Mutating a nanobody against a Prevotella protein

The target, a large polyvalent protein associated domain-containing protein from Prevotella, possibly just one domain of it: MMETLGVQPLRKGQRITENRLTENLRAYLSACFPEATFDVRCTYTAFGRDIVWSGSPDRLDVSEAVAVMQGDAWECRSAEDGQTYTSMIDNDFTRKYGKLGVCRFFDEG

The starting nanobody, numbered sequentially along its chain: QVQLVESGGGLVQPGRSLRLSCAASGYTISNKYSAWYRQAPGKQRELVASISGRGRTIYADSVKGRFTISRDNGKNTVYLQMNSLKPEDTAVYYCNVNYLAYWGQGTQVTVSS

Modelled complex:
């Protein structure tokens, strides 16, 4: 289903690679914002991406789209200190297409 | 569970109009991204129209001026008004919510004489 948009699912048992994640993110963003041009760059953090684009979407639009590929927020309680924290867990999309780490957003107009 | 149900598709003559509806359940579409995509046989699925949570719209060049996306938050429904239909608009139309996360089953639109 997503293959017709250029977003390729992981095969059973396959782990996401940095390259596949980049390819899926580019295809995903291009499908959401076809009049924009995206440059997606790896960062020093695992599965993190710097996202640079020109065209019509603003930063909020792009960050909202990217959040789908970052997973769902889940409130957790630390067993060590009892404090709550937020963890990013897989959703239906990330289980199939990969899950991003930290992203930064650069709107070049 | 999120369910999106499209309706309003059919066979129409060129130049006529159709209105597609997408009723959502298990997900509130108020102030959320919604879109319509379409797929013709042998072609890739493509964005037809989208409306952001803030109301910003995007249209494919091929449908600008003819199609209008809208949202009725009270009915939790997204619409696509399709005017001046052409044979090239023939496709299965898919409702999409939350940036490619949730999809309907699709509704067939066929424009032919």
């Amino acid at each position: 289903m997503m293959e017709t948009l250029g977003v390729q699912p992981l095969r059973k048992g396959q782990r996401i690679t940095e390259n596949r994640l980049t390819e899926n993110l580019r295809a995903y963003l291009s499908a959401c914002f076809p009049e924009a041009t995206f440059d997606v760059r790896c960062t020093y953090t695992a599965f993190g991406r710097d996202i640079v684009w020109s065209g019509s979407p603003d930063r909020l639009d792009v960050s909202e789209a990217v959040a789908v590929m970052q997973g769902d927020a889940w409130e957790c309680r630390s067993a060590e200190d009892g404090q709550t924290y937020t963890s990013m867990i897989d959703n239906d999309f990330t289980r199939k297409y990969g899950k991003l780490g930290v992203c930064r957003f650069f709107d070049e107009g | 569970q999120v369910q999106l149900v499209e309706s309003g598709g059919g066979l129409v003559q060129p130049g006529r109009s159709l209105r597609l509806s997408c009723a959502a359940s298990g997900y509130t579409i108020s102030n959320k991204y919604s879109a319509w995509y379409r797929q013709a046989p042998g072609k890739q699925r493509e964005l037809v129209a989208s409306i952001s949570g803030r109301g910003r719209t995007i249209y494919a060049d091929s449908v600008k001026g003819r199609f209008t996306i809208s949202r009725d938050n009270g009915k939790n429904t997204v619409y696509l008004q399709m005017n001046s239909l052409k044979p090239e608009d023939t496709a299965v139309y898919y409702c999409n919510v939350n940036y490619l996360a949730y999809w309907g089953q699709g509704t067939q639109v066929t424009v032919s004489s």

The site combined a hydrophobic, largely helical patch with an acidic flank. Nanobody CDR3 residues Y99 and L100 lay against target Y28 and C32, with Y99 also reaching F33, E64 and A65, and L100 reaching M2 and L5. Framework R45 and W103 covered the target's N-terminus, L47 met target P34, and Y37 hydrogen-bonded to the backbone of target A31. On the flank, CDR2 residues R54 and R56 formed salt bridges with target D61, and R54 with D58 too.

All structures here were predicted, and every binding outcome was computed from them rather than measured. Each mutant was built on, and compared with, the best design so far, called the working design. Mutations always refer to the nanobody.

1. Y99R was predicted to weaken binding. The tyrosine had lain among target Y28, C32, F33 and A65 and hydrogen-bonded to E64. Arginine might have paired with E64, but the mutant could not be placed reliably, suggesting that a charge was a poor substitute for the ring.

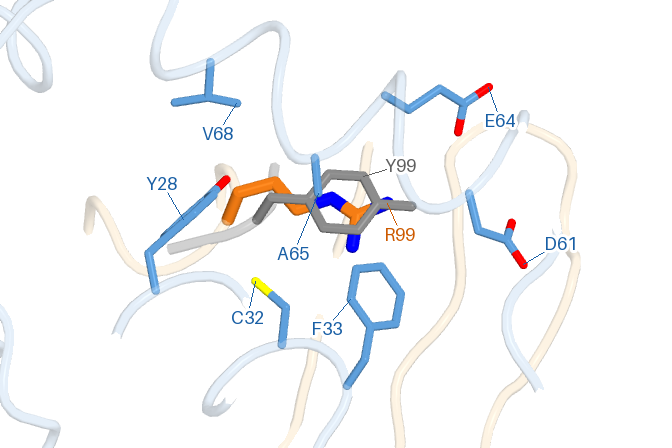
Y99R near target Y28, C32, F33 and E64, with the old side chain gray, the new one orange and target residues blue. In every panel, a dashed line is a polar contact in that particular model; the description keeps to bonds found in a majority of the models.

2. Grafting R54I/Y99A onto the working design greatly loosened its predicted grip, and no dependable pose emerged. The pair removed both the arginine that bridged to target D58 and D61 and the ring at 99, so the blame could not be divided.

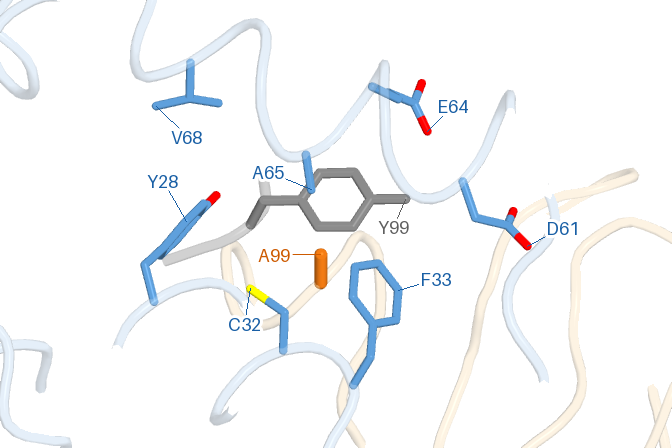
Y99A with target Y28, C32, F33 and E64.

3. The effect of Y59T/A101F was an improvement in modelled binding, and both were carried forward. CDR2 position 59 only grazed target E35 before and after. In CDR3, alanine had scarcely reached target V68 and F93, whereas phenylalanine lay against both, plus N91 and D92. Covering that partly hydrophobic surface was the likelier source of the gain, though it was not tested alone.

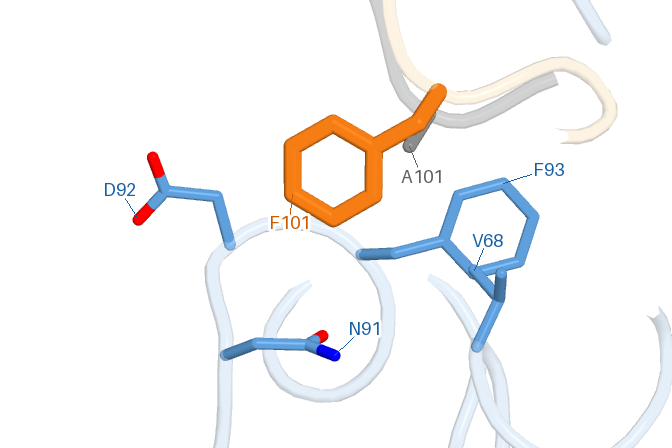
A101F with target V68, N91, D92 and F93.

4. The G53S mutant's predicted affinity rose above the working design's, and the serine was kept. Glycine at this CDR2 position had made no lasting contact, while serine hydrogen-bonded to target E64. A small hydroxyl donor plausibly suited the nearby carboxylate.

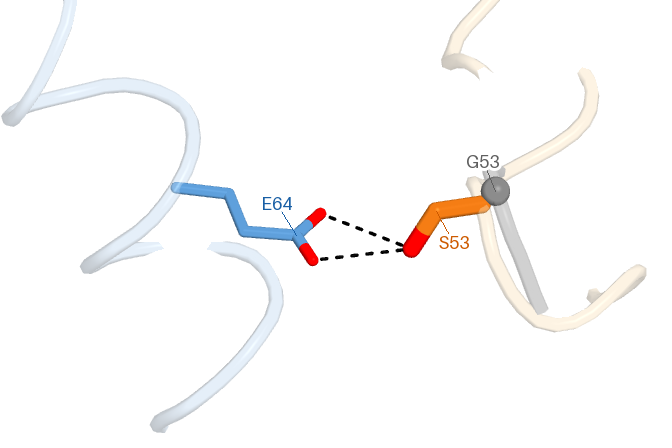
G53S beside target E64.

5. R54E/L100R was classed as strongly affinity-reducing in the prediction, with no trustworthy pose. Glutamate put a negative charge where arginine had paired with target D58 and D61, and the new arginine put a positive one among target M2, L5, Y28 and C32. Either mismatch could have been enough.

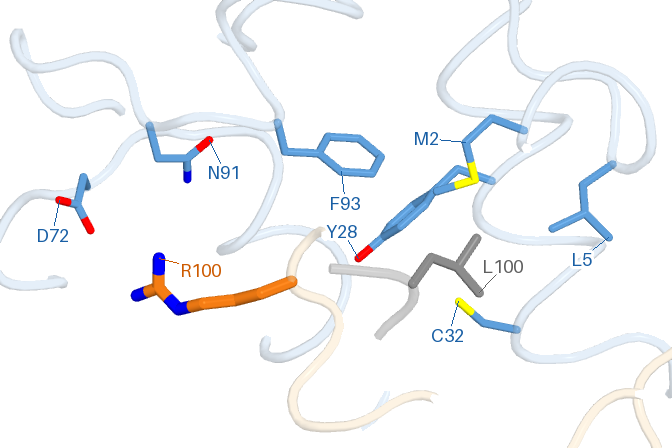
L100R, laid onto the earlier design's pose, with target M2, L5, Y28 and C32.

6. S52R/I58Y was expected to strengthen binding, and both CDR2 mutations joined the working design. Serine had only brushed target D61; arginine formed salt bridges with E35 and D61 and leaned on F33. Position 58 traded target F33 for P34 and E35. Nanobody L100 gained target F93, while R54 lost its D58 bridge and Y99 its backbone bond to Y28. A cation between acids and a ring against proline both made chemical sense, but their shares were not separated.

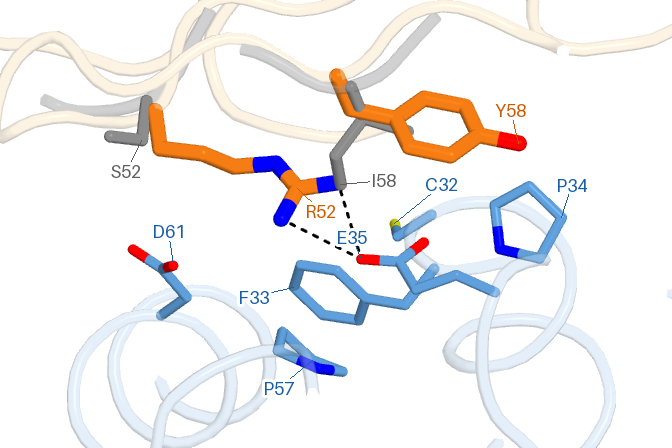
S52R/I58Y with target F33, P34, E35 and D61.

7. Introducing L100Y sharply loosened the modelled grip. Tyrosine kept leucine's contacts with target M2, L5, Y28 and C32 but lost F93. Elsewhere, nanobody R45 left target L5, R52 lost its D61 bridge and F101 left D92, although R54 regained D58. The larger, more polar side chain probably fitted this hydrophobic patch badly and shifted its neighbours.

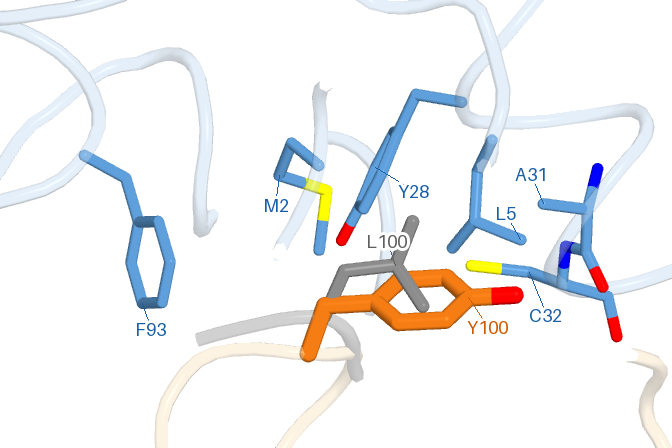
L100Y with target M2, L5, Y28, C32 and F93.

8. With R54W/R56L, computed binding was about unchanged, and the pair was not adopted. The arginines' bridges, by then to target E64 and D58 respectively, disappeared; tryptophan still lay against L60, and leucine made no stable contact. Nanobody R52 and S53 lost their links to the target D61 and E64 carboxylates but found backbone hydrogen bonds, perhaps in compensation. These arginines were evidently replaceable in this combination.

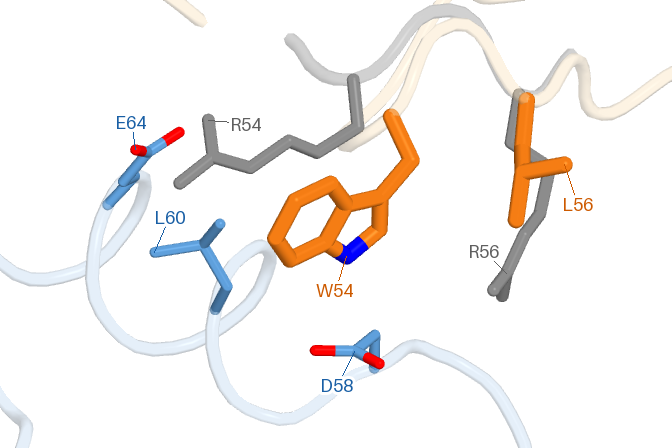
R54W/R56L with target D58, L60 and E64.

9. The predicted affinity of L100F/F101A sank below the working design's. Phenylalanine at 100 gained target A31 but lost L5, which nanobody W103 also lost. Alanine at 101 gave up target N91, D92 and F93 and only skimmed V68. The result was consistent with the ring being more useful at 101 than at 100, though both changed together.

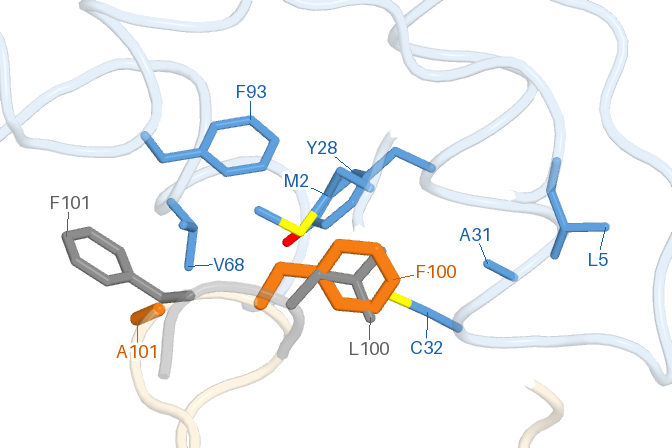
L100F/F101A with target L5, Y28, A31, V68 and F93.

10. Y99L came out as strongly affinity-reducing in the model. Leucine still touched target C32, E64, A65 and V68, but lost F33 and the tyrosine's hydrogen bond, by then to the D61 backbone. Contacts shifted elsewhere too, with nanobody Y33 gaining target C32 and L100 losing F93. Hydrophobicity alone seemed insufficient at 99.

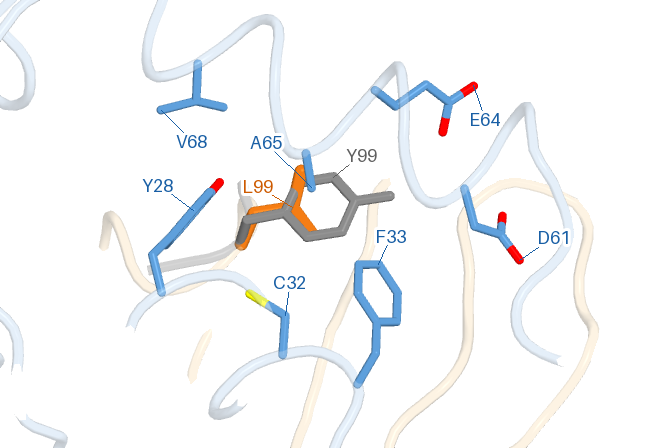
Y99L with target C32, F33, D61, E64 and V68.

11. Y58D/L100E was predicted to weaken binding greatly, and the mutant found no reliable placement. Aspartate replaced a ring lying against target P34 and the acidic E35, while glutamate replaced the leucine in the hydrophobic patch. Charge repulsion and the cost of burying a carboxylate were both plausible causes.

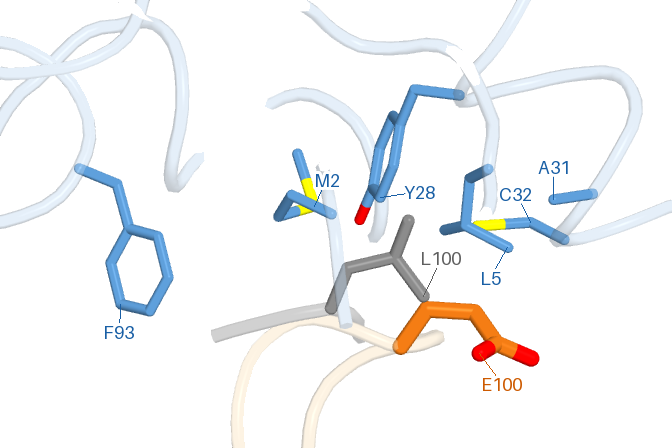
L100E with target M2, L5, Y28 and C32.

12. Adding Y33E/Y58R loosened the predicted grip considerably. In CDR1, glutamate lost tyrosine's faint contact with target C32. Arginine at 58 left target P34 and E35 and merely grazed S56, P57 and D61, while nanobody R52 lost its E35 bridge and Y37 and R45 lost L5. The binder appeared to have shifted, and the added cation found no salt bridge.

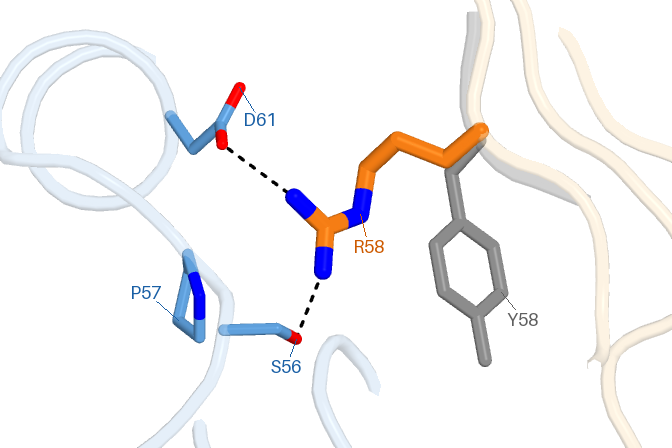
Y58R with target S56, P57 and D61, the old binder laid onto the new pose.

13. The effect of R52E/R54E was a large fall in computed binding, with no credible pose. The arginines had paired with target E35, D61 and E64, so reversing both charges presumably turned attraction into repulsion along the acidic flank.

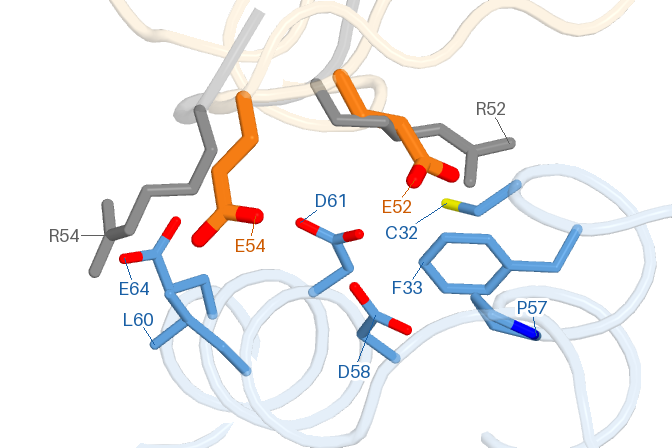
R52E/R54E with target D58, L60, D61 and E64.

14. The N31T/Y33N mutant's predicted affinity rose, and both mutations were retained. Neither new CDR1 residue touched the target consistently, and the old Y33 had only brushed target C32. Nanobody R54 regained its bridge to target D58 and Y99 its backbone bond to Y28, but Y99 lost V68, L100 lost F93 and F101 lost D92. These exchanges did not clearly explain the gain.

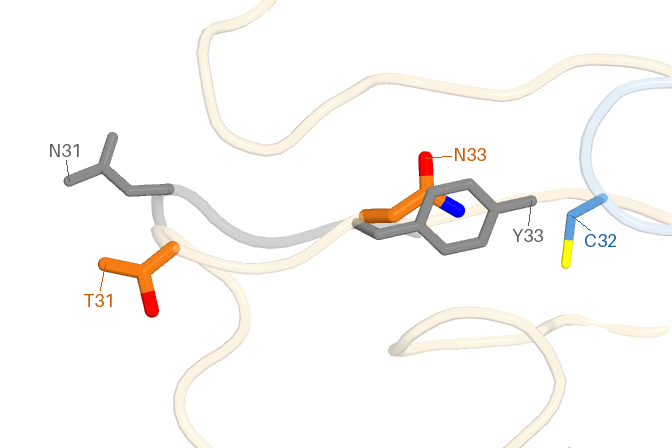
N31T/Y33N near target C32.

15. R54L/L100I was rated strongly affinity-reducing in the prediction. Leucine at 54 kept target L60 but lost the D58 bridge, and nanobody R52 lost its bridge to D61. Isoleucine touched the same target residues as L100 had. Lost charge pairing or an awkward β-branched fit could have been responsible, although mutant 8 had tolerated losing those bridges.

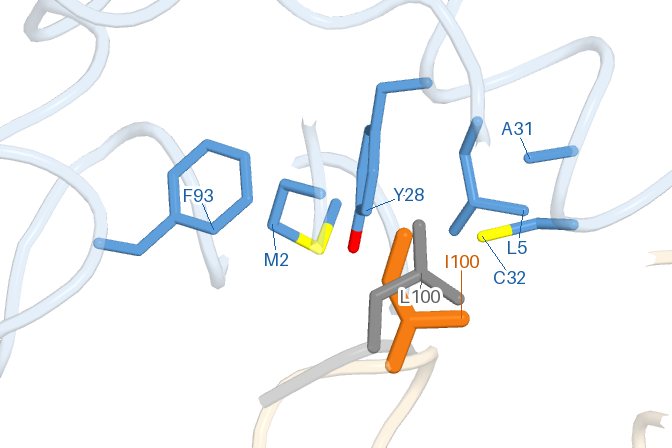
L100I with target M2, L5, Y28 and C32.

16. Y58F was expected to leave binding about the same, and the tyrosine stayed. Phenylalanine rested against target P34 and E35 just as tyrosine had, implying that the hydroxyl contributed little.

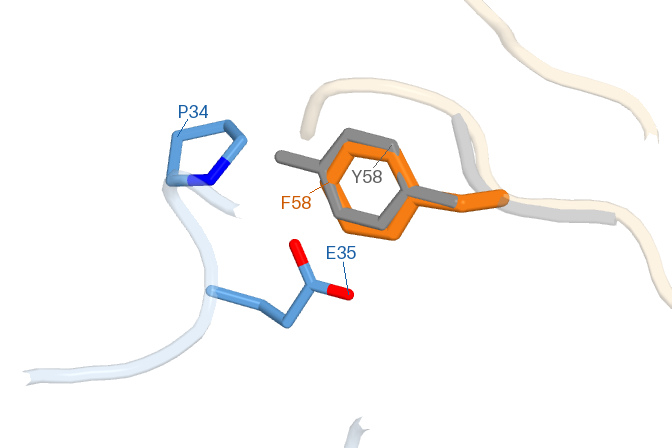
Y58F with target P34 and E35.

17. Grafting Y99L onto the updated working design greatly loosened its predicted grip. Leucine preserved the backbone bond to target Y28 and the contacts with C32, E64 and A65, and nanobody F101 regained D92. Target F33 was lost, as in mutant 10, which pointed to the value of the tyrosine's reach and aromatic ring.

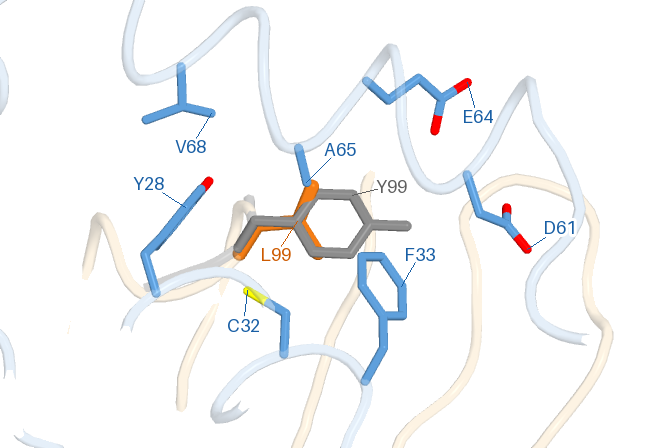
Y99L with target Y28, C32, F33, E64 and A65.

18. With R54M/Y99V, modelled binding fell steeply, and no convincing pose remained. Methionine could not form the salt bridge to target D58, and valine was probably too short to span C32, F33, E64 and A65. Earlier results made Y99V the stronger suspect, without isolating it.

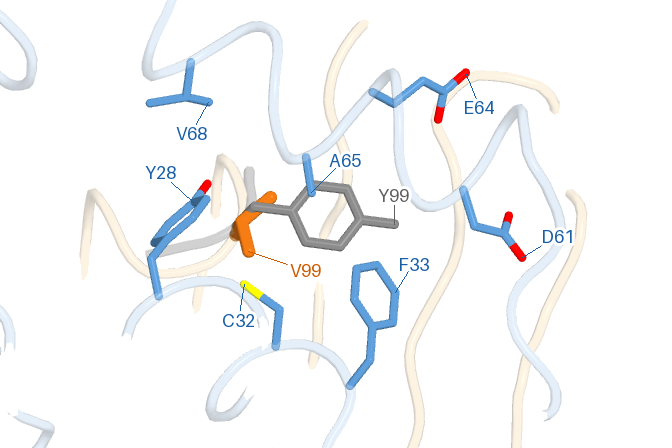
Y99V with target C32, F33, E64 and A65.

The best design overall was mutant 14, carrying N31T/Y33N/S52R/G53S/I58Y/Y59T/A101F. It was predicted to bind far better than the starting nanobody, with a confidently modelled interface.

Its sequence: QVQLVESGGGLVQPGRSLRLSCAASGYTISTKNSAWYRQAPGKQRELVASIRSRGRTYTADSVKGRFTISRDNGKNTVYLQMNSLKPEDTAVYYCNVNYLFYWGQGTQVTVSS

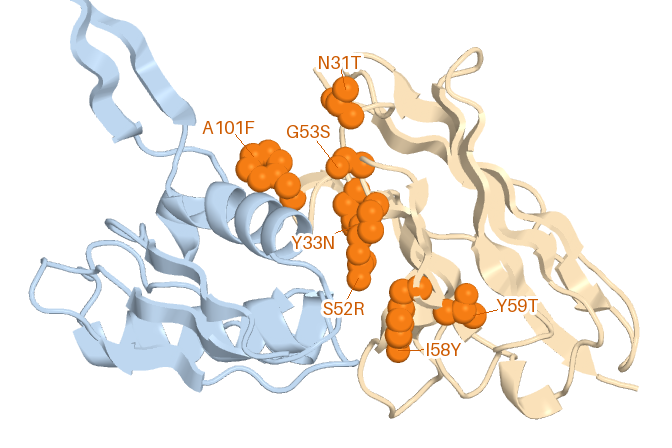
The whole final complex, with the target pale blue, the nanobody pale orange and side chains that differ from the start as orange spheres.

For this target, the predictions favored a close-fitting, largely hydrophobic CDR3: tyrosine at 99 against target C32, F33, E64 and A65, leucine at 100 against M2, L5, Y28 and C32, and probably phenylalanine at 101 over V68 and F93. Framework Y37, R45, L47 and W103 completed that surface but were never varied. In CDR2, they favored arginine at 52 between target E35 and D61, serine at 53 bonding to E64, and either tyrosine or phenylalanine at 58 against P34. Arginine at 54 suited target D58 and L60, though tryptophan was tolerated alongside R56L.

The predictions argued against replacing Y99 or putting tyrosine at 100. On the evidence of double mutants only, they also disfavored other replacements of L100, especially charged ones, any charge at 58, and acidic residues at 52 or 54 facing the target's own carboxylates.